The target is a stress responsive A/B barrel domain from Bacteroidia, which may be one part of a larger protein. Its sequence is: MIKHLVLFKLKAFATEAAKTAKLNEIKKSLEALPATIKVIKSLEVGINVNPDEDYDIALSVEVETMDDLEIYAKHPDHVACGAILRAVMQSRACVDYLI

The site is mostly helical, with some adjoining loop. The binder is a 122-residue nanobody (VHH), which starts as: QVQLVETGGGLVQAGGSLRLSCAASGNFGRIELMGWYRQAPGKQRELVAAITSGGTIIYADSVQGRFTISRDNAKNAVYLQMNSLTPEDTAVYFCNAAIPSREKRYGTEDYWGQGTQVTVSS

Predicted structure:
């Protein structure tokens, strides 16, 4: 089993309301993926609640193998979901580990 | 190297329609994702619509039902039909293409057009 853990930091927004709306849009889009991407064994999206931490949103995905992770990453629905992030992402960090 | 050329921008009255076109040229492999983004003055660039080579589509909520994206894989071209335009749609519209990275097992490389101005007057 592989855990794919990704953190995103968004670019600056003019208002906190605009940033919150974008984070919720991203969360909704990512949470729709398990319905169509069958290699996903679990998926969780969390929005940061700690103002002392720099990253805004976390994605946790479990798949069985590294080959399944590639299927997930290249899946058309995941690729389309990533289009939302491309406009607003400042930083991304990722670790893939065995569980 | 990929070059993207947008056409079809301009001035239009509220309630009107425009059609944007973008074609990719150059030395590239398969283009996985093509799309349209927009940026109004003082605002972040935002997704408008994107379409994969297989026809999977995503729209921004603000344009759902009014805009239609389509793609011609043989021409490496993407189109955006914009109907029921409002002044809030006024922005520079950018064409985007995402091509699978040759250096990473996953991920893509982004290419952007120069942008085309769309102005919707009331």
């Amino acid at each position: 089993m592989i855990k794919h853990l990704v953190l995103f930091k968004l670019k600056a927004f003019a208002t906190e309301a605009a940033k919150t709306a974008k984070l919720n849009e991203i969360k909704k889009s990512l949470e729709a993926l398990p319905a169509t991407i069958k290699v996903i064994k679990s998926l969780e999206v969390g929005i940061n609640v700690n103002p002392d931490e720099d990253y805004d949103i976390a994605l946790s995905v479990e798949v069985e193998t590294m080959d399944d992770l590639e299927i997930y990453a290249k899946h058309p629905d995941h690729v389309a979901c990533g289009a939302i992030l491309r406009a607003v992402m400042q930083s991304r960090a990722c670790v893939d580990y065995l569980i | 190297q990929v070059q993207l050329v947008e056409t079809g921008g301009g001035l239009v009255q509220a309630g009107g329609s425009l059609r944007l076109s973008c074609a990719a040229s150059g030395n590239f492999g398969r283009i996985e994702l093509m799309g349209w983004y927009r940026q109004a003055p003082g605002k972040q660039r935002e997704l408008v619509a994107a379409i994969t080579s297989g026809g999977t589509i995503i729209y921004a909520d603000s344009v759902q039902g009014r805009f239609t994206i389509s793609r011609d894989n043989a021409k490496n071209a993407v189109y955006l039909q914009m109907n029921s335009l409002t002044p809030e749609d006024t922005a520079v519209y950018f064409c985007n293409a995402a091509i699978p990275s040759r250096e990473k097992r996953y991920g893509t490389e982004d290419y952007w057009g120069q942008g085309t101005q769309v102005t919707v007057s009331s």

Residues are numbered sequentially along each chain, without an antibody numbering scheme. On the target, the site runs from Glu70 through Pro76, Val79, Ala80, Ala83 and Ile84 to Arg86 and Ala87, with the loop around Ala12 at its edge. All structures and outcomes here come from computational prediction of the interface, and none is measured. Each step alters the best design so far, called the parent, and is compared with it.

The first step puts arginine in place of Tyr106, a CDR3 residue that lies against the target's Glu70 and Ala73. The variant scores below the parent and is set aside. It has no reliable modelled pose, so its contacts cannot be read. A positive charge might seem suited to Glu70, but the result suggests that this surface prefers the flat tyrosine ring.

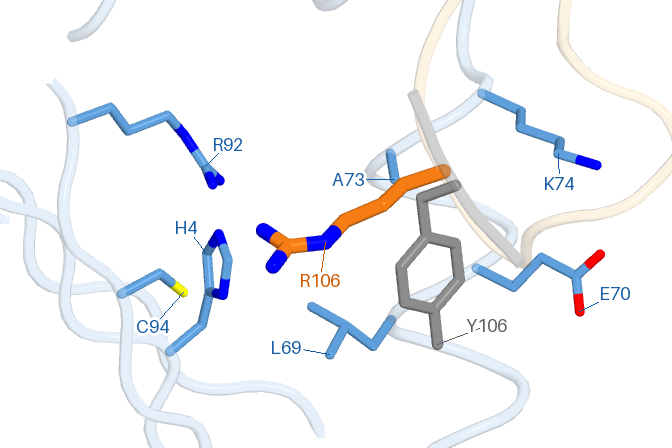
Arginine in place of Tyr106 near the target's Glu70, Ala73 and Lys74, with the old side chain gray, the new one orange and target residues blue. These views use one predicted model apiece and draw its polar contacts as dashes; the text counts only contacts that most of the models share.

The second step puts isoleucine in place of both Leu33, which touches the target's Val79 from CDR1, and Asp110, which forms a salt bridge from CDR3 to the target's Arg86. Predicted affinity is essentially unchanged, and the parent stays. Ile33 still meets Val79, while Ile110 rests against Arg86 without the charge pair. The binder's Thr108 loses its hydrogen bond to Arg86, but its Asn96 gains one and its Trp112 moves into contact. These new interactions may offset the losses.

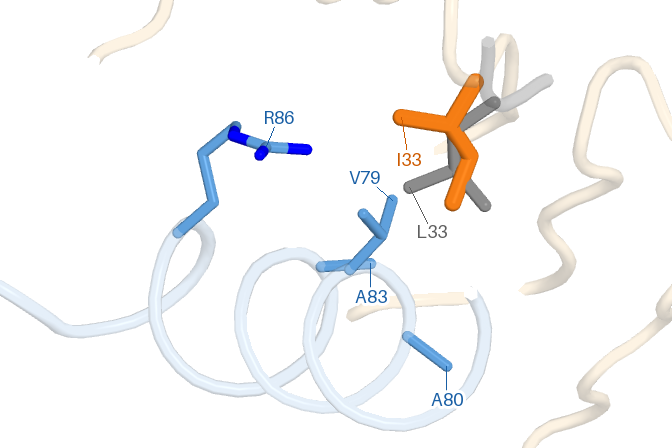
Isoleucine in place of Leu33, with the target's Val79, Ala80, Ala83 and Arg86.

The third step introduces aspartate in place of Glu32 in CDR1 and asparagine in place of Arg105 in CDR3. Glu32 touches the target's Val79, and Arg105 forms salt bridges with its Asp67 and Glu70. This pair comes out behind in the prediction and is dropped. The model cannot place the variant with confidence. Both side chains are shorter and one loses its charge, so either could be responsible.

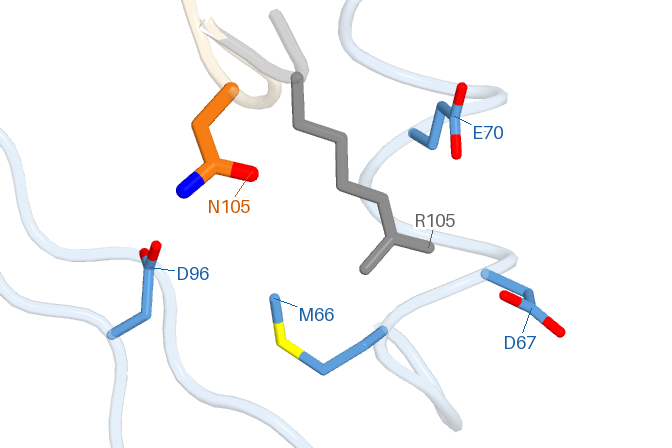
Asparagine in place of Arg105, laid onto the parent's pose beside the target's Asp67 and Glu70.

In the fourth step, leucine stands in place of Arg105 and glycine in place of Tyr106, the two neighbours that cover the target's Asp67, Glu70 and Ala73. Predicted affinity falls steeply, and the parent is retained. No dependable pose emerges. Removing the charge and the ring together plausibly leaves this part of CDR3 little to hold with, and glycine may also loosen the loop.

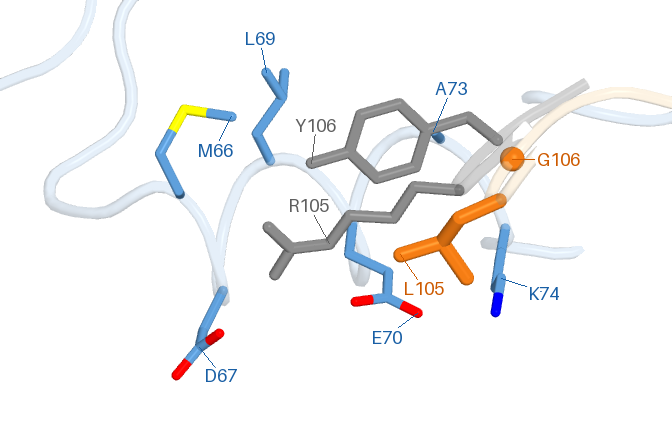
Leucine in place of Arg105 and glycine in place of Tyr106, laid onto the parent's pose near the target's Asp67, Glu70 and Ala73.

The fifth step combines phenylalanine in place of Thr52, a CDR2 residue on the target's Pro76, with isoleucine in place of Tyr106, which meets Glu70 and Ala73. The result scores below the parent and is not kept. Phe52 spreads across Pro76, Val79 and Ala80, while Ile106 leaves Ala73 and lies on Leu69 and Glu70. The binder's Ile58 also loses Ile84, and its Thr108 loses the hydrogen bond to Arg86. Broader contact at position 52 apparently fails to make up for these losses, though neither change can be blamed alone.

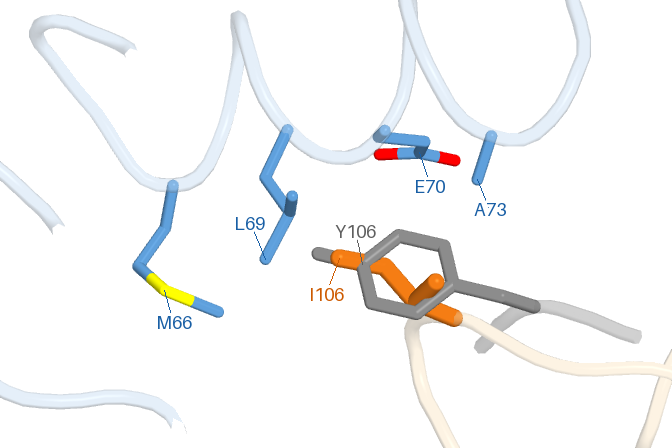
Isoleucine in place of Tyr106, with the target's Met66, Leu69, Glu70 and Ala73.

The sixth step has serine in place of Glu32, the contact with the target's Val79, and tyrosine in place of Arg105, the partner of Asp67 and Glu70. It comes out far behind in the prediction and is discarded. Its pose is too uncertain to interpret. As in the third step, both positions change at once, so the loss cannot be pinned on the missing salt bridges.

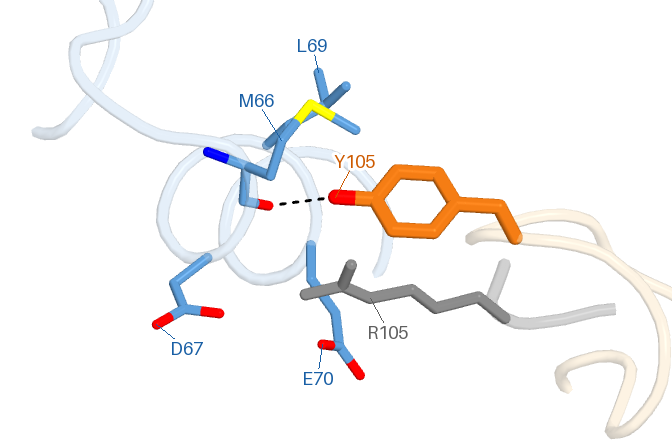
Tyrosine in place of Arg105, near the target's Met66, Asp67, Leu69 and Glu70.

The seventh step places serine in place of Thr108, which hydrogen bonds from CDR3 to the target's Arg86. The variant scores level with the parent, which stays. Serine makes the same hydrogen bond, suggesting that the threonine methyl group adds little.

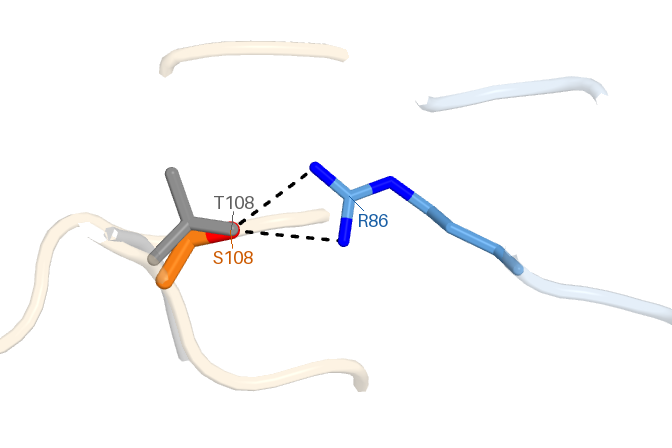
Serine in place of Thr108, beside the target's Arg86.

The eighth step brings phenylalanine in place of Ile58 and tryptophan in place of Tyr106. Ile58 sits in CDR2 against the target's Ala80 and Ile84, and Tyr106 against Glu70 and Ala73. Predicted affinity falls, and both changes are dropped. The model again finds no convincing placement. Either larger ring might crowd the helical surface, but there are no contacts to confirm this.

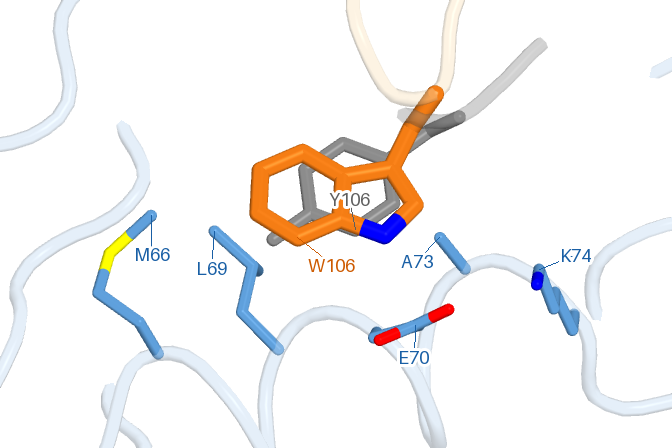
Tryptophan in place of Tyr106, near the target's Glu70, Ala73 and Lys74.

The ninth step uses isoleucine in place of Thr52, which touches the target's Pro76, and lysine in place of Ile58, which touches Ala80 and Ile84. This design scores above the parent and succeeds it. Ile52 covers Pro76, Val79 and Ala80. Lys58 keeps Ala80 but not Ile84, and the binder's Thr108 loses its hydrogen bond to Arg86. Isoleucine plausibly suits the nonpolar patch, while lysine can lay its carbon chain on the helix and leave its charge in water. The share of each change is unresolved.

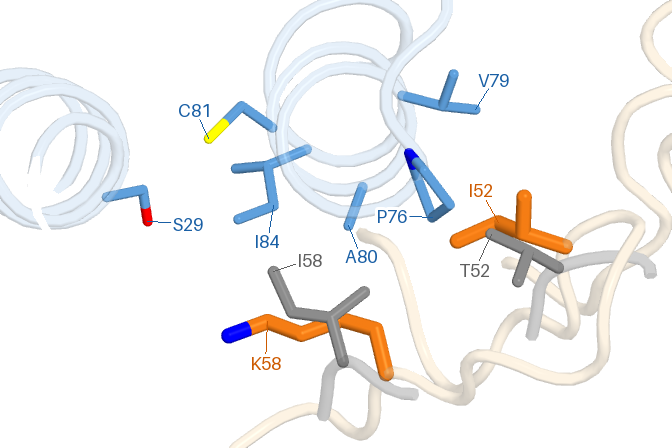
Isoleucine in place of Thr52 and lysine in place of Ile58, with the target's Ser29, Pro76, Val79, Ala80 and Ile84.

The tenth step puts leucine in place of Thr108, which now only grazes the target's Arg86. Predicted affinity rises, and Leu108 is carried forward with Ile52 and Lys58. The leucine lies against Arg86, probably using the hydrocarbon stretch of the arginine as a nonpolar surface. The gain comes even though the binder's Glu32 leaves Val79 and its Arg105 loses both salt bridges, which suggests that those contacts are dispensable here.

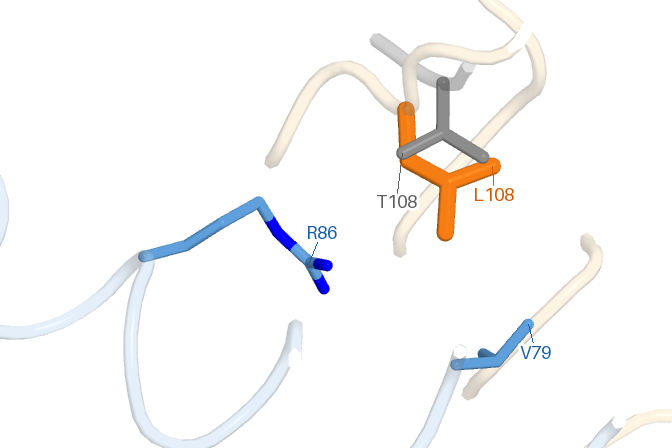
Leucine in place of Thr108, with the target's Val79 and Arg86.

The eleventh step tries valine in place of Thr56, a CDR2 residue resting on the target's Pro76. The prediction shows no real difference, so threonine remains. Valine has nearly the same shape and makes the same contact, implying that the hydroxyl matters little.

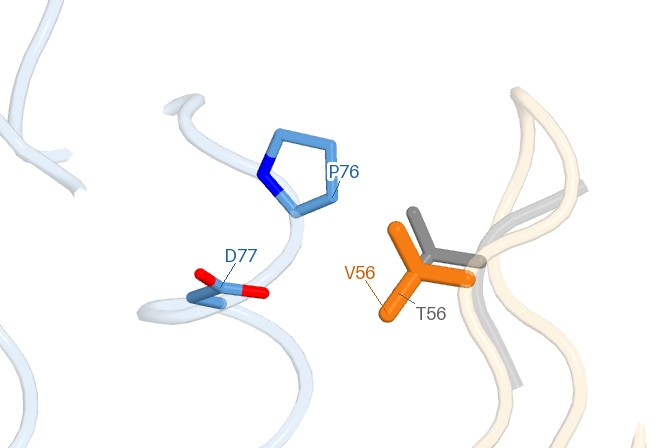
Valine in place of Thr56, beside the target's Pro76 and Asp77.

The twelfth step changes CDR3 twice, with isoleucine in place of Ala98 and glycine in place of Arg105. Ala98 just brushes the target's Arg86, and Arg105 has no consistent contact in this parent. The variant scores far below the parent and is abandoned. No trustworthy pose is obtained, and the old contacts do not explain so large a drop. Crowding at the base of CDR3 or added flexibility from glycine are both possible.

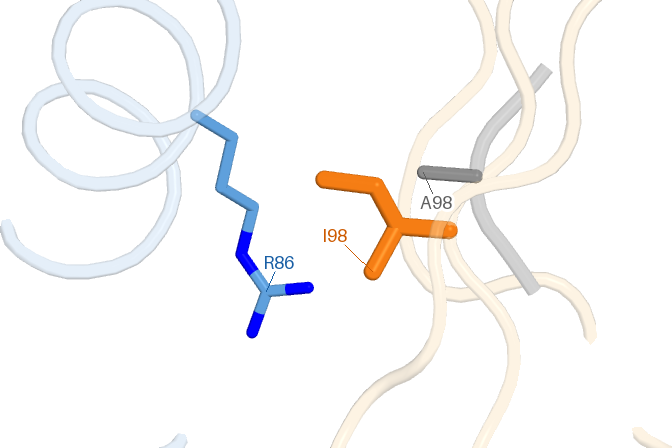
Isoleucine in place of Ala98, near the target's Arg86.

The thirteenth step sets serine in place of Lys58, which lies on the target's Ala80. Predicted affinity falls sharply, and lysine is kept. The binder shifts its pose, bringing Ser58 onto Ala83. Its framework residue Tyr37 loses both a hydrogen bond to the Ala83 backbone and contact with Ala87, and its Gln44 loses a hydrogen bond to the Ala12 backbone. New contacts from the binder's Leu47 and Arg105 do not compensate. This single change suggests that a longer side chain at position 58 helps keep the framework seated.

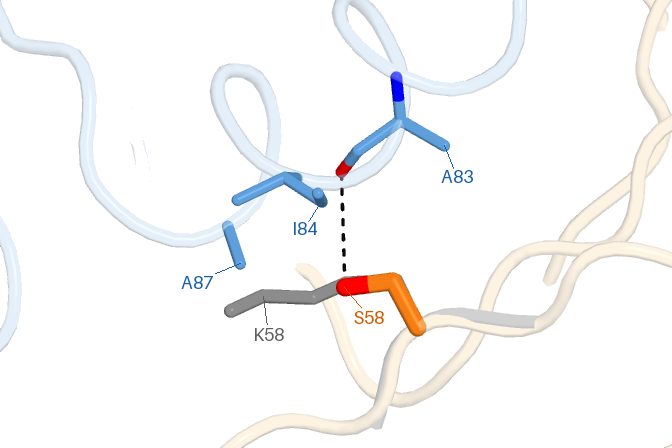
Serine in place of Lys58, with the parent laid onto the new pose near the target's Ala83, Ile84 and Ala87.

The fourteenth step pairs valine in place of Thr56, on the target's Pro76, with arginine in place of Leu108, on Arg86. The pair comes out behind in the prediction, leaving the parent as it is. Val56 stays on Pro76, but Arg108 leaves Arg86 and hydrogen bonds to the Ala73 backbone. Since Val56 alone is neutral on this parent, arginine is the likely cause, giving up the leucine contact and bringing like charges near each other. The binder's Arg105 regains its salt bridge to Glu70, evidently without making up the difference.

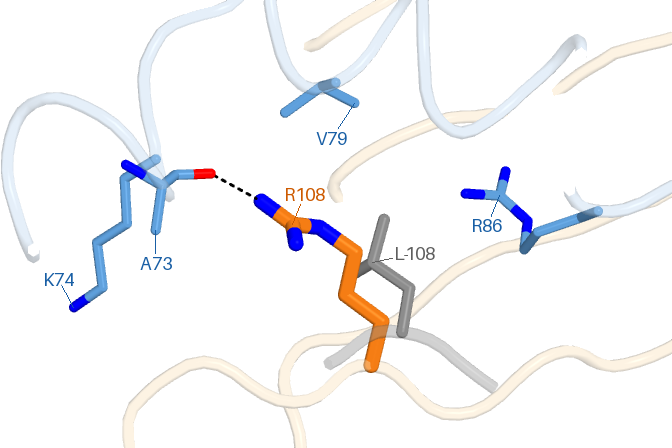
Arginine in place of Leu108, with the target's Ala73, Lys74, Val79 and Arg86.

The fifteenth step has threonine in place of Ile52, which covers the target's Pro76, Val79 and Ala80, and valine in place of Ile99, a CDR3 residue with no regular target contact. The variant scores above the parent and becomes the new one. The restored Thr52 touches Val79 and Ala80, while Val99 still makes no lasting contact. Elsewhere, the binder's Leu33 reaches Ala83, its Arg45 reaches Ala87, and its Lys58 hydrogen bonds to the target's Ser29. The smaller side chains may let the binder settle more closely, although their effects cannot be separated.

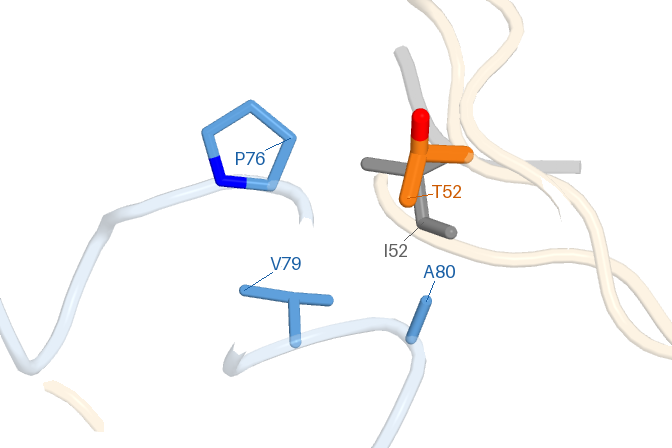
Threonine in place of Ile52, with the target's Pro76, Val79 and Ala80.

The sixteenth step puts histidine in place of Arg105, which in this parent forms a salt bridge with the target's Glu70. Predicted affinity holds about steady, and arginine stays. His105 makes no persistent contact, so the bridge seems to contribute little. The earlier losses involving this position may therefore reflect the accompanying changes, the particular replacements or the different parents.

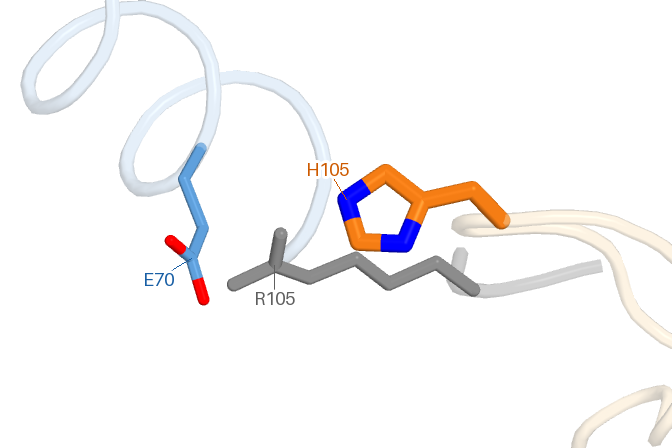
Histidine in place of Arg105, near the target's Glu70.

The best design overall comes from the fifteenth step. It scores far above the starting nanobody, and its interface is predicted with confidence. It carries lysine in place of Ile58, valine in place of Ile99 and leucine in place of Thr108: QVQLVETGGGLVQAGGSLRLSCAASGNFGRIELMGWYRQAPGKQRELVAAITSGGTIKYADSVQGRFTISRDNAKNAVYLQMNSLTPEDTAVYFCNAAVPSREKRYGLEDYWGQGTQVTVSS

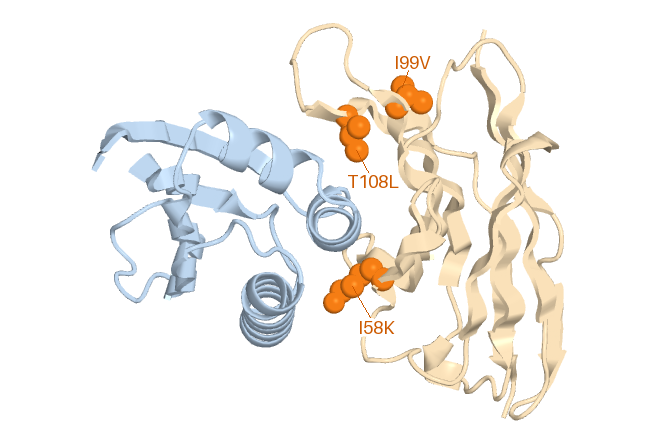
The whole final complex, with the target pale blue, the binder pale orange and the side chains that differ from the start as orange spheres.

The predictions favor a binder that covers the target's nonpolar stretch from Pro76 to Ala87 with modest side chains, here Leu33, Leu47, Thr52 and Thr56. The framework takes a substantial part: Tyr37 and Gln44 hydrogen bond to the backbone of the target's Ala83 and Ala12, and Glu46 pairs with its Lys22. Binder position 58 is best served by a long side chain such as lysine, which lies along Ala80 and Ile84 and reaches Ser29. The target's Arg86 favors leucine at position 108, with Ala98 and Asp110 alongside, although the Asp110 salt bridge appears replaceable. Tyrosine remains the preferred residue at position 106, over Glu70 and Ala73, since every variant lacking it scores lower, while position 105 tolerates histidine as well as arginine. The predictions argue against serine at 58, arginine at 106 or 108 and, less certainly because they appear only in pairs, larger aromatic rings at 52, 58 or 106 and glycine at 105 or 106.